A proline sat in the middle of the binding site on the 50S ribosomal protein L7ae-like protein from Eubacteriales, its ring presented by a loop just ahead of a strand. An 88-residue minibinder met this loop and the nearby helices, mainly through its own second and fourth helices.

Target sequence: MNNKFFQFLGLTKKAGKLIEGYNQCEDALSHGRGTLIILSEESAVNTKDKFKRLSIKNVIPLIEGVSNETLGKCLGRPEINVLCVNDKKMTNKLLSLWNEMNESVENTESTESIESVESVESKENNE

Starting binder: MTYKERISEAAKNGDYLEALNQIVKLLRMLLEKLKKEPAEKVLKDLKKELKEIEKIAKKYPKNAKLIKSIAKVHGDELLKQIKKKMAQ

Structure prediction before any mutation:
């Protein structure tokens, strides 16, 4: 998978800045840790309600809508429903990448070599 | 500096976390008002502030979807709590 958001989420875990799972995220947030909450689409309604209230209480953003399998795969898990990032700079990068993923098609990618680029490397292609 | 100015400045500078933190902070302030003021007034305030956030999103279209998404997620949660209080 070439999605930069999920690749960076994996790097966030490797950097020790990702908190994984309902109980661990609830505990971290109750102690004032956390800079971003991520919920899966499959999270139960009461779980979504709890973390949305924690987001407001702790004054941090929350994003949702990703499948629990997609979240899990980039972290070496079959699935996961609740994540919390604990680093401001990494959160800012994740949010930037999240925003790019939601804007995808309207920019120049539509033309470069016709796809091609399933390319790997990203833009770099050397670029 | 008002919250709108902070959101606009952060969005202009590409500081997504700061812009979103200010939006969530505004919504938390409305939640605290719900403890002290009539729910109907807080509902009116929420509607007003969501309209202002939408204006900011239109001014910075590169970030508009993210700003609107966060405002909707947290605004819907606050609206739920307002409706619960109004039903009491």
């Amino acid at each position: 998978m070439n999605n930069k958001f999920f690749q960076f989420l994996g790097l966030t875990k490797k950097a020790g800045k990702l908190i994984e799972g309902y109980n661990q995220c609830e505990d971290a947030l109750s102690h004032g840790r956390g800079t971003l909450i991520i919920l899966s689409e499959e999270s139960a309604v009461n779980t979504k309600d709890k973390f949305k209230r924690l987001s407001i209480k702790n004054v941090i953003p929350l994003i949702e809508g990703v499948s629990n399998e997609t979240l899990g795969k980039c972290l070496g898990r079959p699935e996961i429903n609740v994540l919390c990032v604990n680093d401001k700079k990494m959160t800012n990068k994740l949010l930037s990448l999240w925003n790019e993923m939601n804007e995808s098609v309207e920019n120049t990618e539509s033309t470069e070599s016709i796809e091609s680029v399933e390319s790997v490397e990203s833009k770099e292609n050397n670029e | 500096m008002t919250y709108k100015e902070r959101i606009s400045e952060a969005a202009k500078n590409g500081d997504y976390l700061e812009a979103l933190n200010q939006i969530v902070k505004l919504l938390r302030m409305l939640l605290e008002k719900l403890k002290k003021e009539p729910a109907e007034k807080v509902l009116k305030d929420l509607k007003k502030e969501l309209k202002e956030i939408e204006k900011i999103a239109k001014k910075y279209p590169k970030n508009a979807k993210l700003i609107k998404s966060i405002a909707k997620v947290h605004g819907d949660e606050l609206l739920k709590q307002i409706k619960k209080k109004m039903a009491q």

All structures and binding outcomes here were predicted computationally, not measured. Each candidate was made from the best design so far, the incumbent, and compared with it.

## Candidate 1: R28Y

Let's talk about R28Y, which was predicted to hurt binding. The arginine, on binder helix 2, had rested against target I56 and V59 and hydrogen-bonded to the backbone of K57. Tyrosine gave no reliable pose, perhaps because a rigid ring fitted poorly where a flexible chain had been.

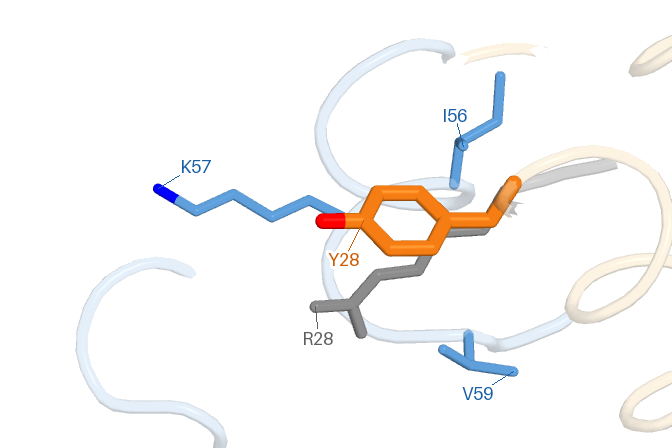
R28Y beside target I56, K57 and V59, with the old side chain gray, the new one orange and target residues blue. Each close-up shows one of several predicted models, with close polar atoms joined by dashes; the text counts only contacts that most of the models share.

## Candidate 2: R28G

The next entry, R28G, was computed to be about level with the incumbent, which stayed. Glycine made no lasting target contact, and the binder took a different pose. The arginine's contacts therefore looked dispensable, suggesting that tyrosine's problem had been its own shape.

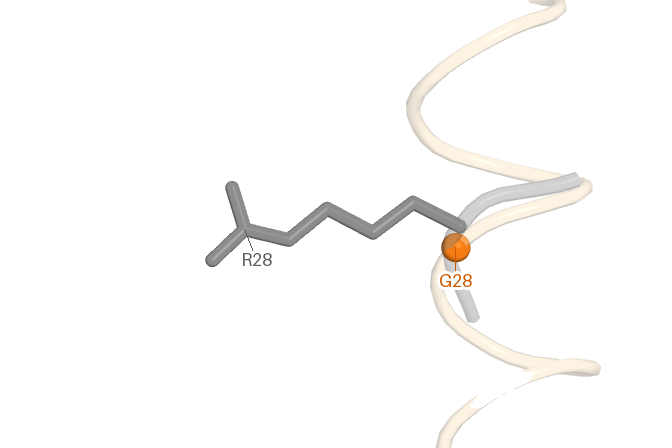
R28G, with the old binder laid onto the new pose.

## Candidate 3: G14N and V24N

G14N with V24N probably left the binder holding less tightly, according to the prediction. Binder G14, in a loop, had only grazed target N92, while V24 on helix 2 had nestled against target I56 and V59. The pair yielded no dependable pose. A polar amide would suit that greasy patch poorly, but neither substitution was tested alone.

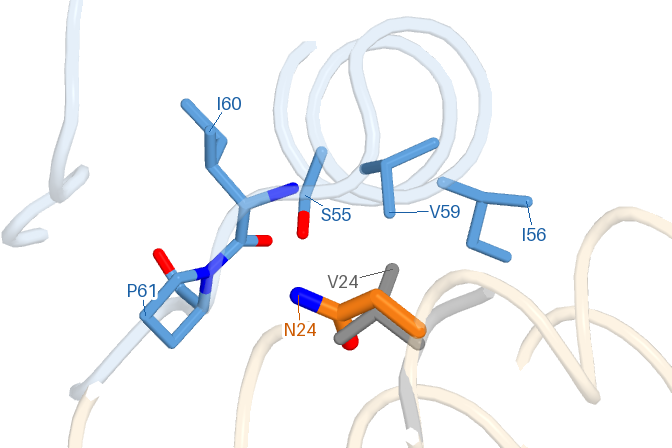
V24N laid onto the earlier design's pose, near target I56, V59 and I60.

## Candidate 4: V73I

Modelling V73I suggested better binding, and it became the incumbent. On binder helix 4, valine had touched target K52 and E64, whereas isoleucine kept only K52. The pose shifted, bringing binder L66 onto target W98, while binder H74 left target P61 and L62, and binder E77 left target K52. The extra carbon may have reseated the helix, though these contacts did not clearly explain the gain.

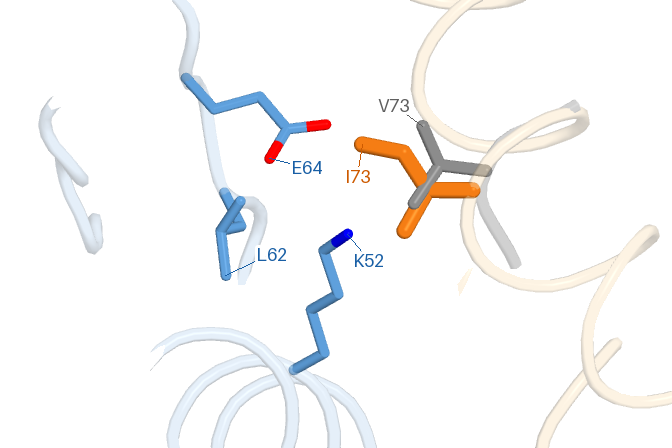
V73I near target K52, L62 and E64, with the old binder laid onto the new pose.

## Candidate 5: K65Y and L66I

In this model, K65Y with L66I appeared to leave binding little changed, and neither was kept. On binder helix 4, lysine had touched target N102 and E103 and hydrogen-bonded to the N102 backbone. Tyrosine instead lay against W98 and N102. Isoleucine retained leucine's target partners, L95, W98 and N99, and both new residues made backbone hydrogen bonds to N99. Helix 2 also traded contacts as the pose shifted, so gains and losses may have cancelled.

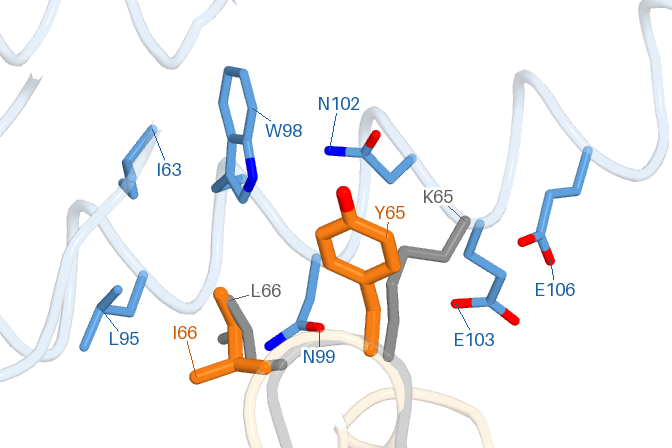
K65Y and L66I beside target L95, W98, N99 and N102.

## Candidate 6: L20Y

With L20Y, the predicted association seemed to deteriorate. The leucine on binder helix 2 had fitted against target P61 and L95, both nonpolar. No trustworthy pose emerged with tyrosine, which was plausibly too large for the space or unable to satisfy its hydroxyl there.

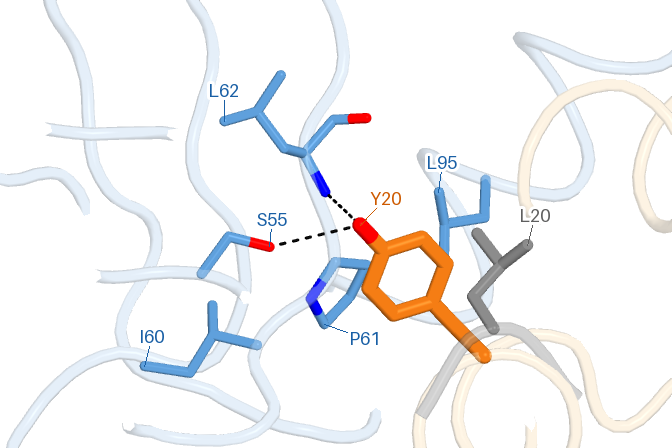
L20Y near target I60, P61, L62 and L95.

## Candidate 7: N21D and L79F

Consider N21D with L79F, a pair that hurt computed binding. Binder N21, on helix 2, had brushed target V59, I60 and P61, and aspartate brushed only V59. Position 79 on helix 4 had no consistent target contact before or after. In the shifted pose, binder L20 exchanged target L95 for I60, and binder V24 and R28 lost packing. A charge beside the hydrophobic loop may have been costly, though the phenylalanine could also have contributed.

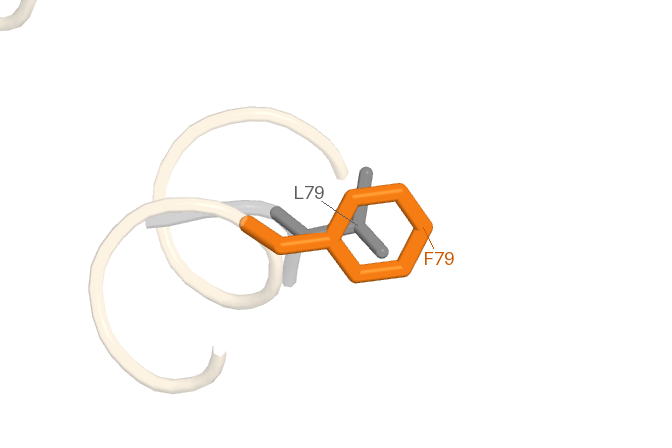
L79F, with the old binder laid onto the new pose.

## Candidate 8: L17Q

The L17Q entry was a predicted regression from the incumbent. Near the start of binder helix 2, leucine had sat among target P61, K88 and T91, its backbone hydrogen-bonded to N92. The glutamine variant could not be placed with confidence. Its polar tip was probably a poor match for the proline ring and neighboring carbon surfaces.

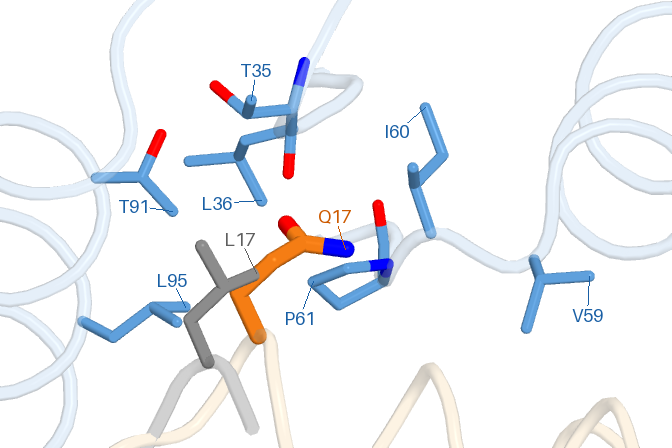
L17Q laid onto the earlier design's pose, near target P61, T91 and L95.

## Candidate 9: D15E and L17I

Together, D15E and L17I probably loosened the modelled grip. Binder D15 had hydrogen-bonded from its loop to target N92, beside the patch occupied by binder L17, and after the changes the pose was uncertain. Both preserved chemistry while altering length or branching, hinting that shape mattered here, but their effects could not be separated.

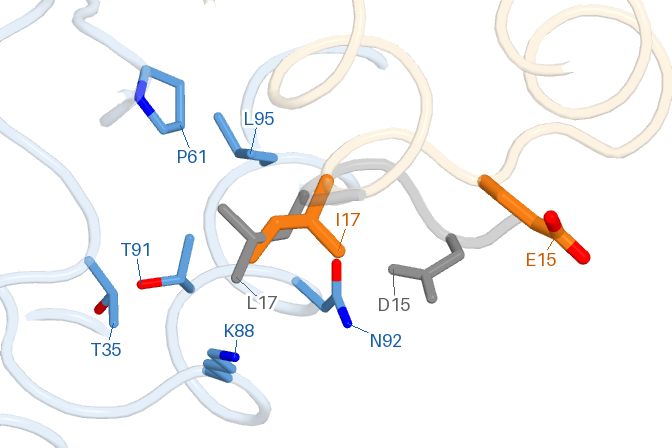
D15E and L17I beside target P61, K88, T91 and N92.

## Candidate 10: K65A

Scoring K65A suggested essentially unchanged predicted binding, so the incumbent stayed. Alanine gave up lysine's contacts with target N102 and E103 and touched E106. Among the gains elsewhere, binder K47 formed a salt bridge with target E121. Whatever lysine had contributed seemed easy to replace.

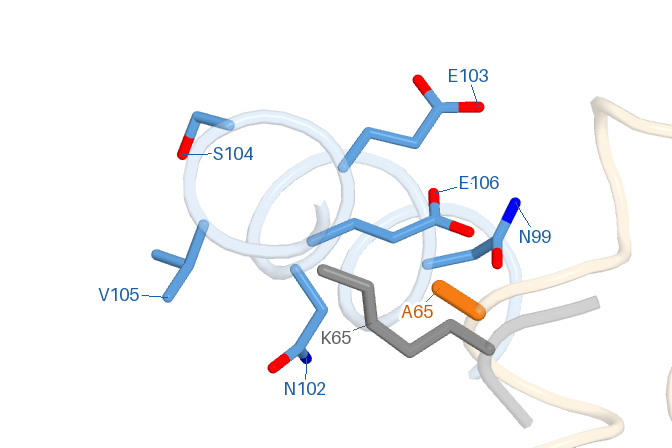
K65A near target N102, E103 and E106.

## Candidate 11: E77F

In this model, E77F appeared to make the binder far better at binding, and it joined V73I in the incumbent. The glutamate on helix 4 had held no stable target contact in the V73I design. Phenylalanine settled against target K52, R53 and I56, and binder I73 picked up target L62. Lysine and arginine have long hydrocarbon stems, which together with the isoleucine likely offered the ring a nonpolar bed.

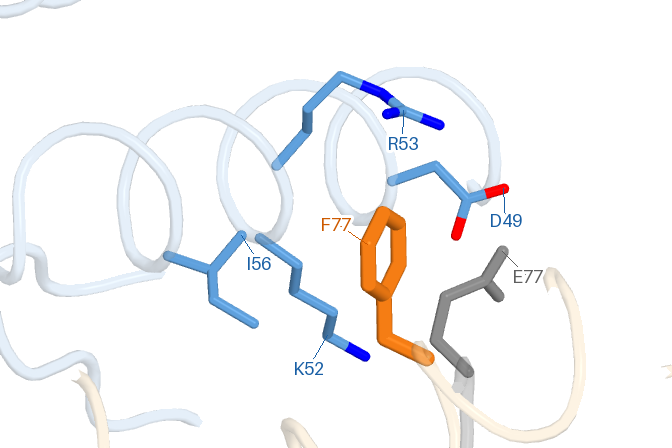
E77F among target D49, K52, R53 and I56.

## Candidate 12: K51A

With K51A, the computed association seemed to hold, and the incumbent was retained. The lysine on binder helix 3 had leaned on target E118, while alanine found no regular partner. Binder L66 and H74 also let go of target W98 and K52, respectively, apparently at little cost.

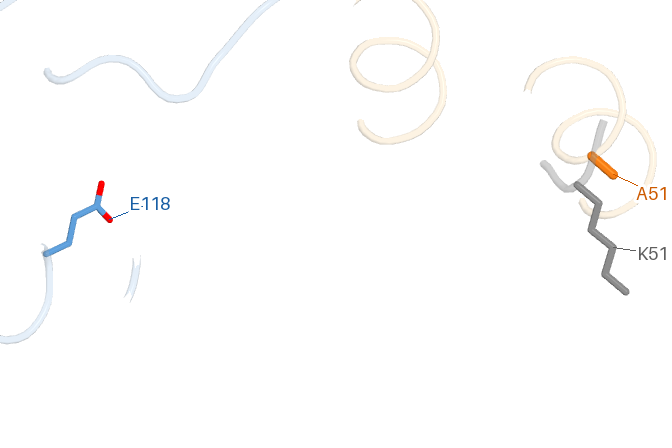
K51A beside target E118.

## Candidate 13: L50R

Now for L50R, which was predicted to hurt binding. Leucine on binder helix 3 had skimmed target I114, and arginine made no persistent contact. As the pose shifted, binder F77 gained target D49, but binder E54, L66 and I70 lost target I114, W98 and P61, respectively. The long, charged side chain may have disturbed how the helices sat.

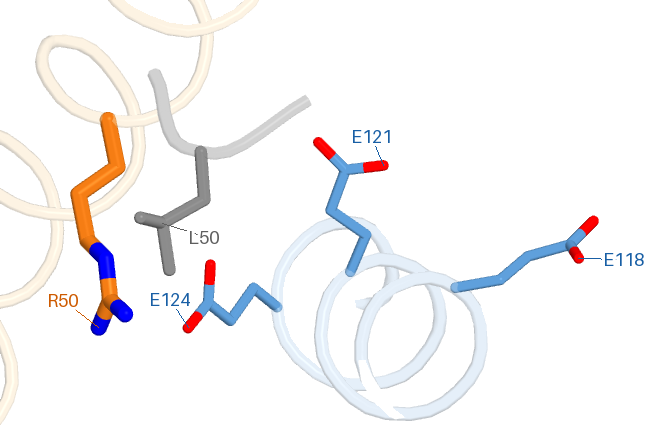
L50R near target E118, E121 and E124.

## Candidate 14: K65F

The K65F entry was a predicted improvement and was carried forward. In this incumbent, lysine had touched only target N102. Phenylalanine spread across W98, N99 and N102, and binder L79 reached target V120. Aromatic packing against the tryptophan plausibly helped. Tyrosine had reached it earlier without a gain, but that candidate also carried a hydroxyl and L66I, and lacked E77F.

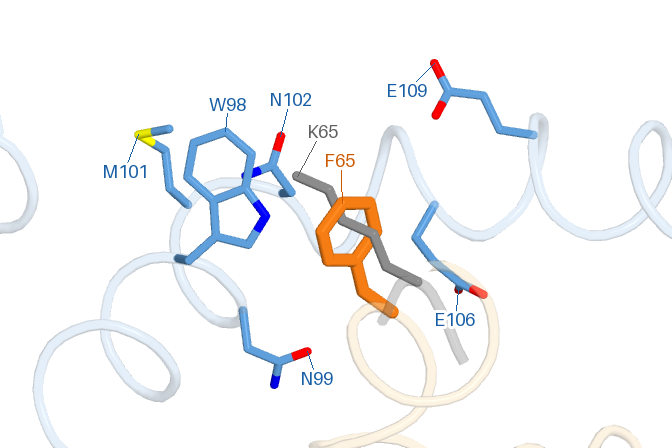
K65F beside target W98, N99 and N102.

## Candidate 15: I70K

By the prediction, I70K probably left the binder holding far less tightly. Isoleucine on helix 4 had covered target P61 and L62, and lysine kept only P61. Binder Y16 gained target N99, but binder D15 lost its hydrogen bond to target N92, and binder H74 parted from target K52. Burying a charge against the nonpolar center of the site was the likely penalty.

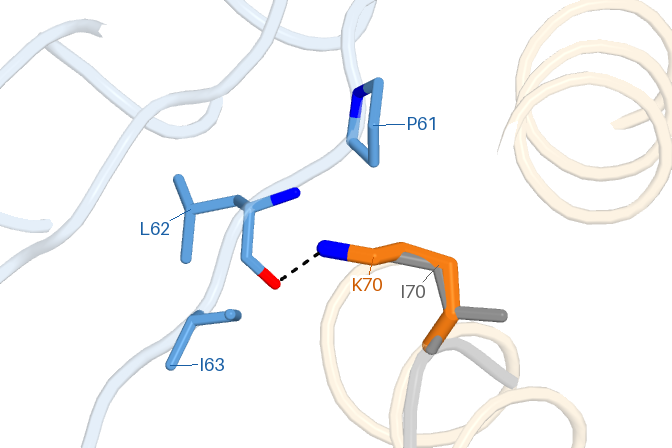
I70K beside target P61, L62 and I63.

## Candidate 16: Y16K and R28G

Modelling Y16K with R28G suggested better binding, and both entered the incumbent. At the start of binder helix 2, lysine preserved tyrosine's backbone hydrogen bond to target N92 and its packing against L95 and S96. Glycine gave up arginine's hold on target I56, K57 and V59, leaving a glancing touch on I56. These contacts did not explain the gain. R28G alone had been neutral, but in an earlier design, so the credit stayed with the pair.

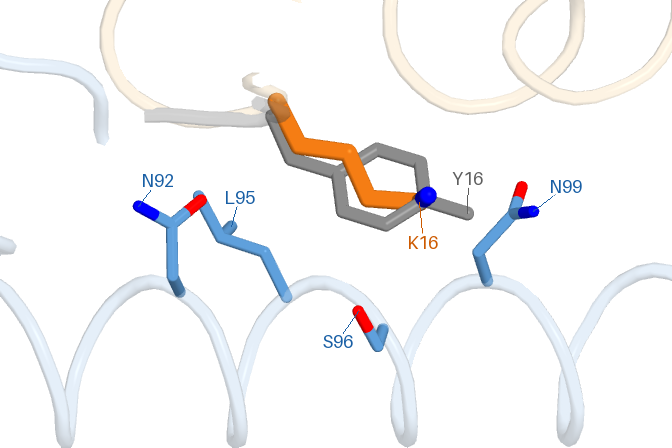
Y16K near target N92, L95, S96 and N99.

## Candidate 17: E54D

In this model, E54D appeared to leave binding no better or worse, and it was not kept. Glutamate on binder helix 3 had rested on target I114, while the shorter aspartate only grazed S110, T111 and I114. Binder K47 gained target E121 and binder K72 lost target S113, suggesting a tolerant edge of the interface.

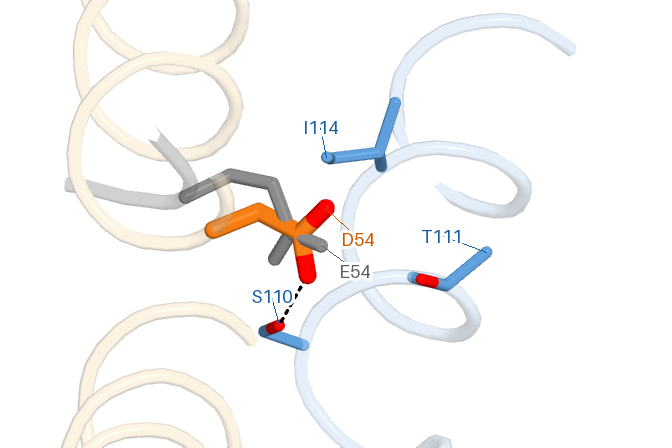
E54D near target S110, T111 and I114.

## What the predictions favored

The best design was candidate 16, carrying Y16K, R28G, K65F, V73I and E77F. It was predicted to bind far better than the start, with a confidently modelled interface.

Final binder: MTYKERISEAAKNGDKLEALNQIVKLLGMLLEKLKKEPAEKVLKDLKKELKEIEKIAKKYPKNAFLIKSIAKIHGDFLLKQIKKKMAQ

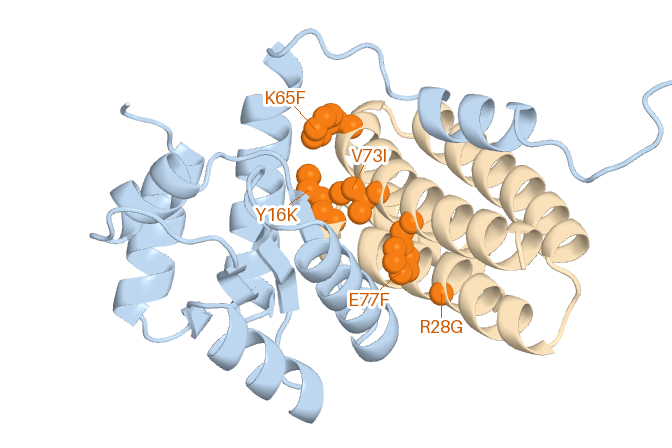
The final complex, with the target pale blue, the binder pale orange and side chains that differ from the start as orange spheres.

The predictions favored an aliphatic core around target P61: leucines at binder positions 17 and 20, isoleucine at 70, and valine at 24 against nearby target I56 and V59. Beside this core, binder D15 and the backbones of positions 16 and 17 hydrogen-bonded to target N92.

Along helix 4, they favored phenylalanine at 77 over target K52, R53 and I56, which gave the largest gain, along with phenylalanine at 65 against target W98 and isoleucine at 73. On helix 2, lysine at 16 and glycine at 28 were favored as a pair. Binder positions 51 and 54 tolerated shorter side chains.

They disfavored a charge at binder position 70 most strongly, and also glutamine at 17, tyrosine at 20 or 28, and arginine at 50. Paired substitutions cautioned less directly against adding charge at 21, adding polarity at 24, or reshaping 15 and 17.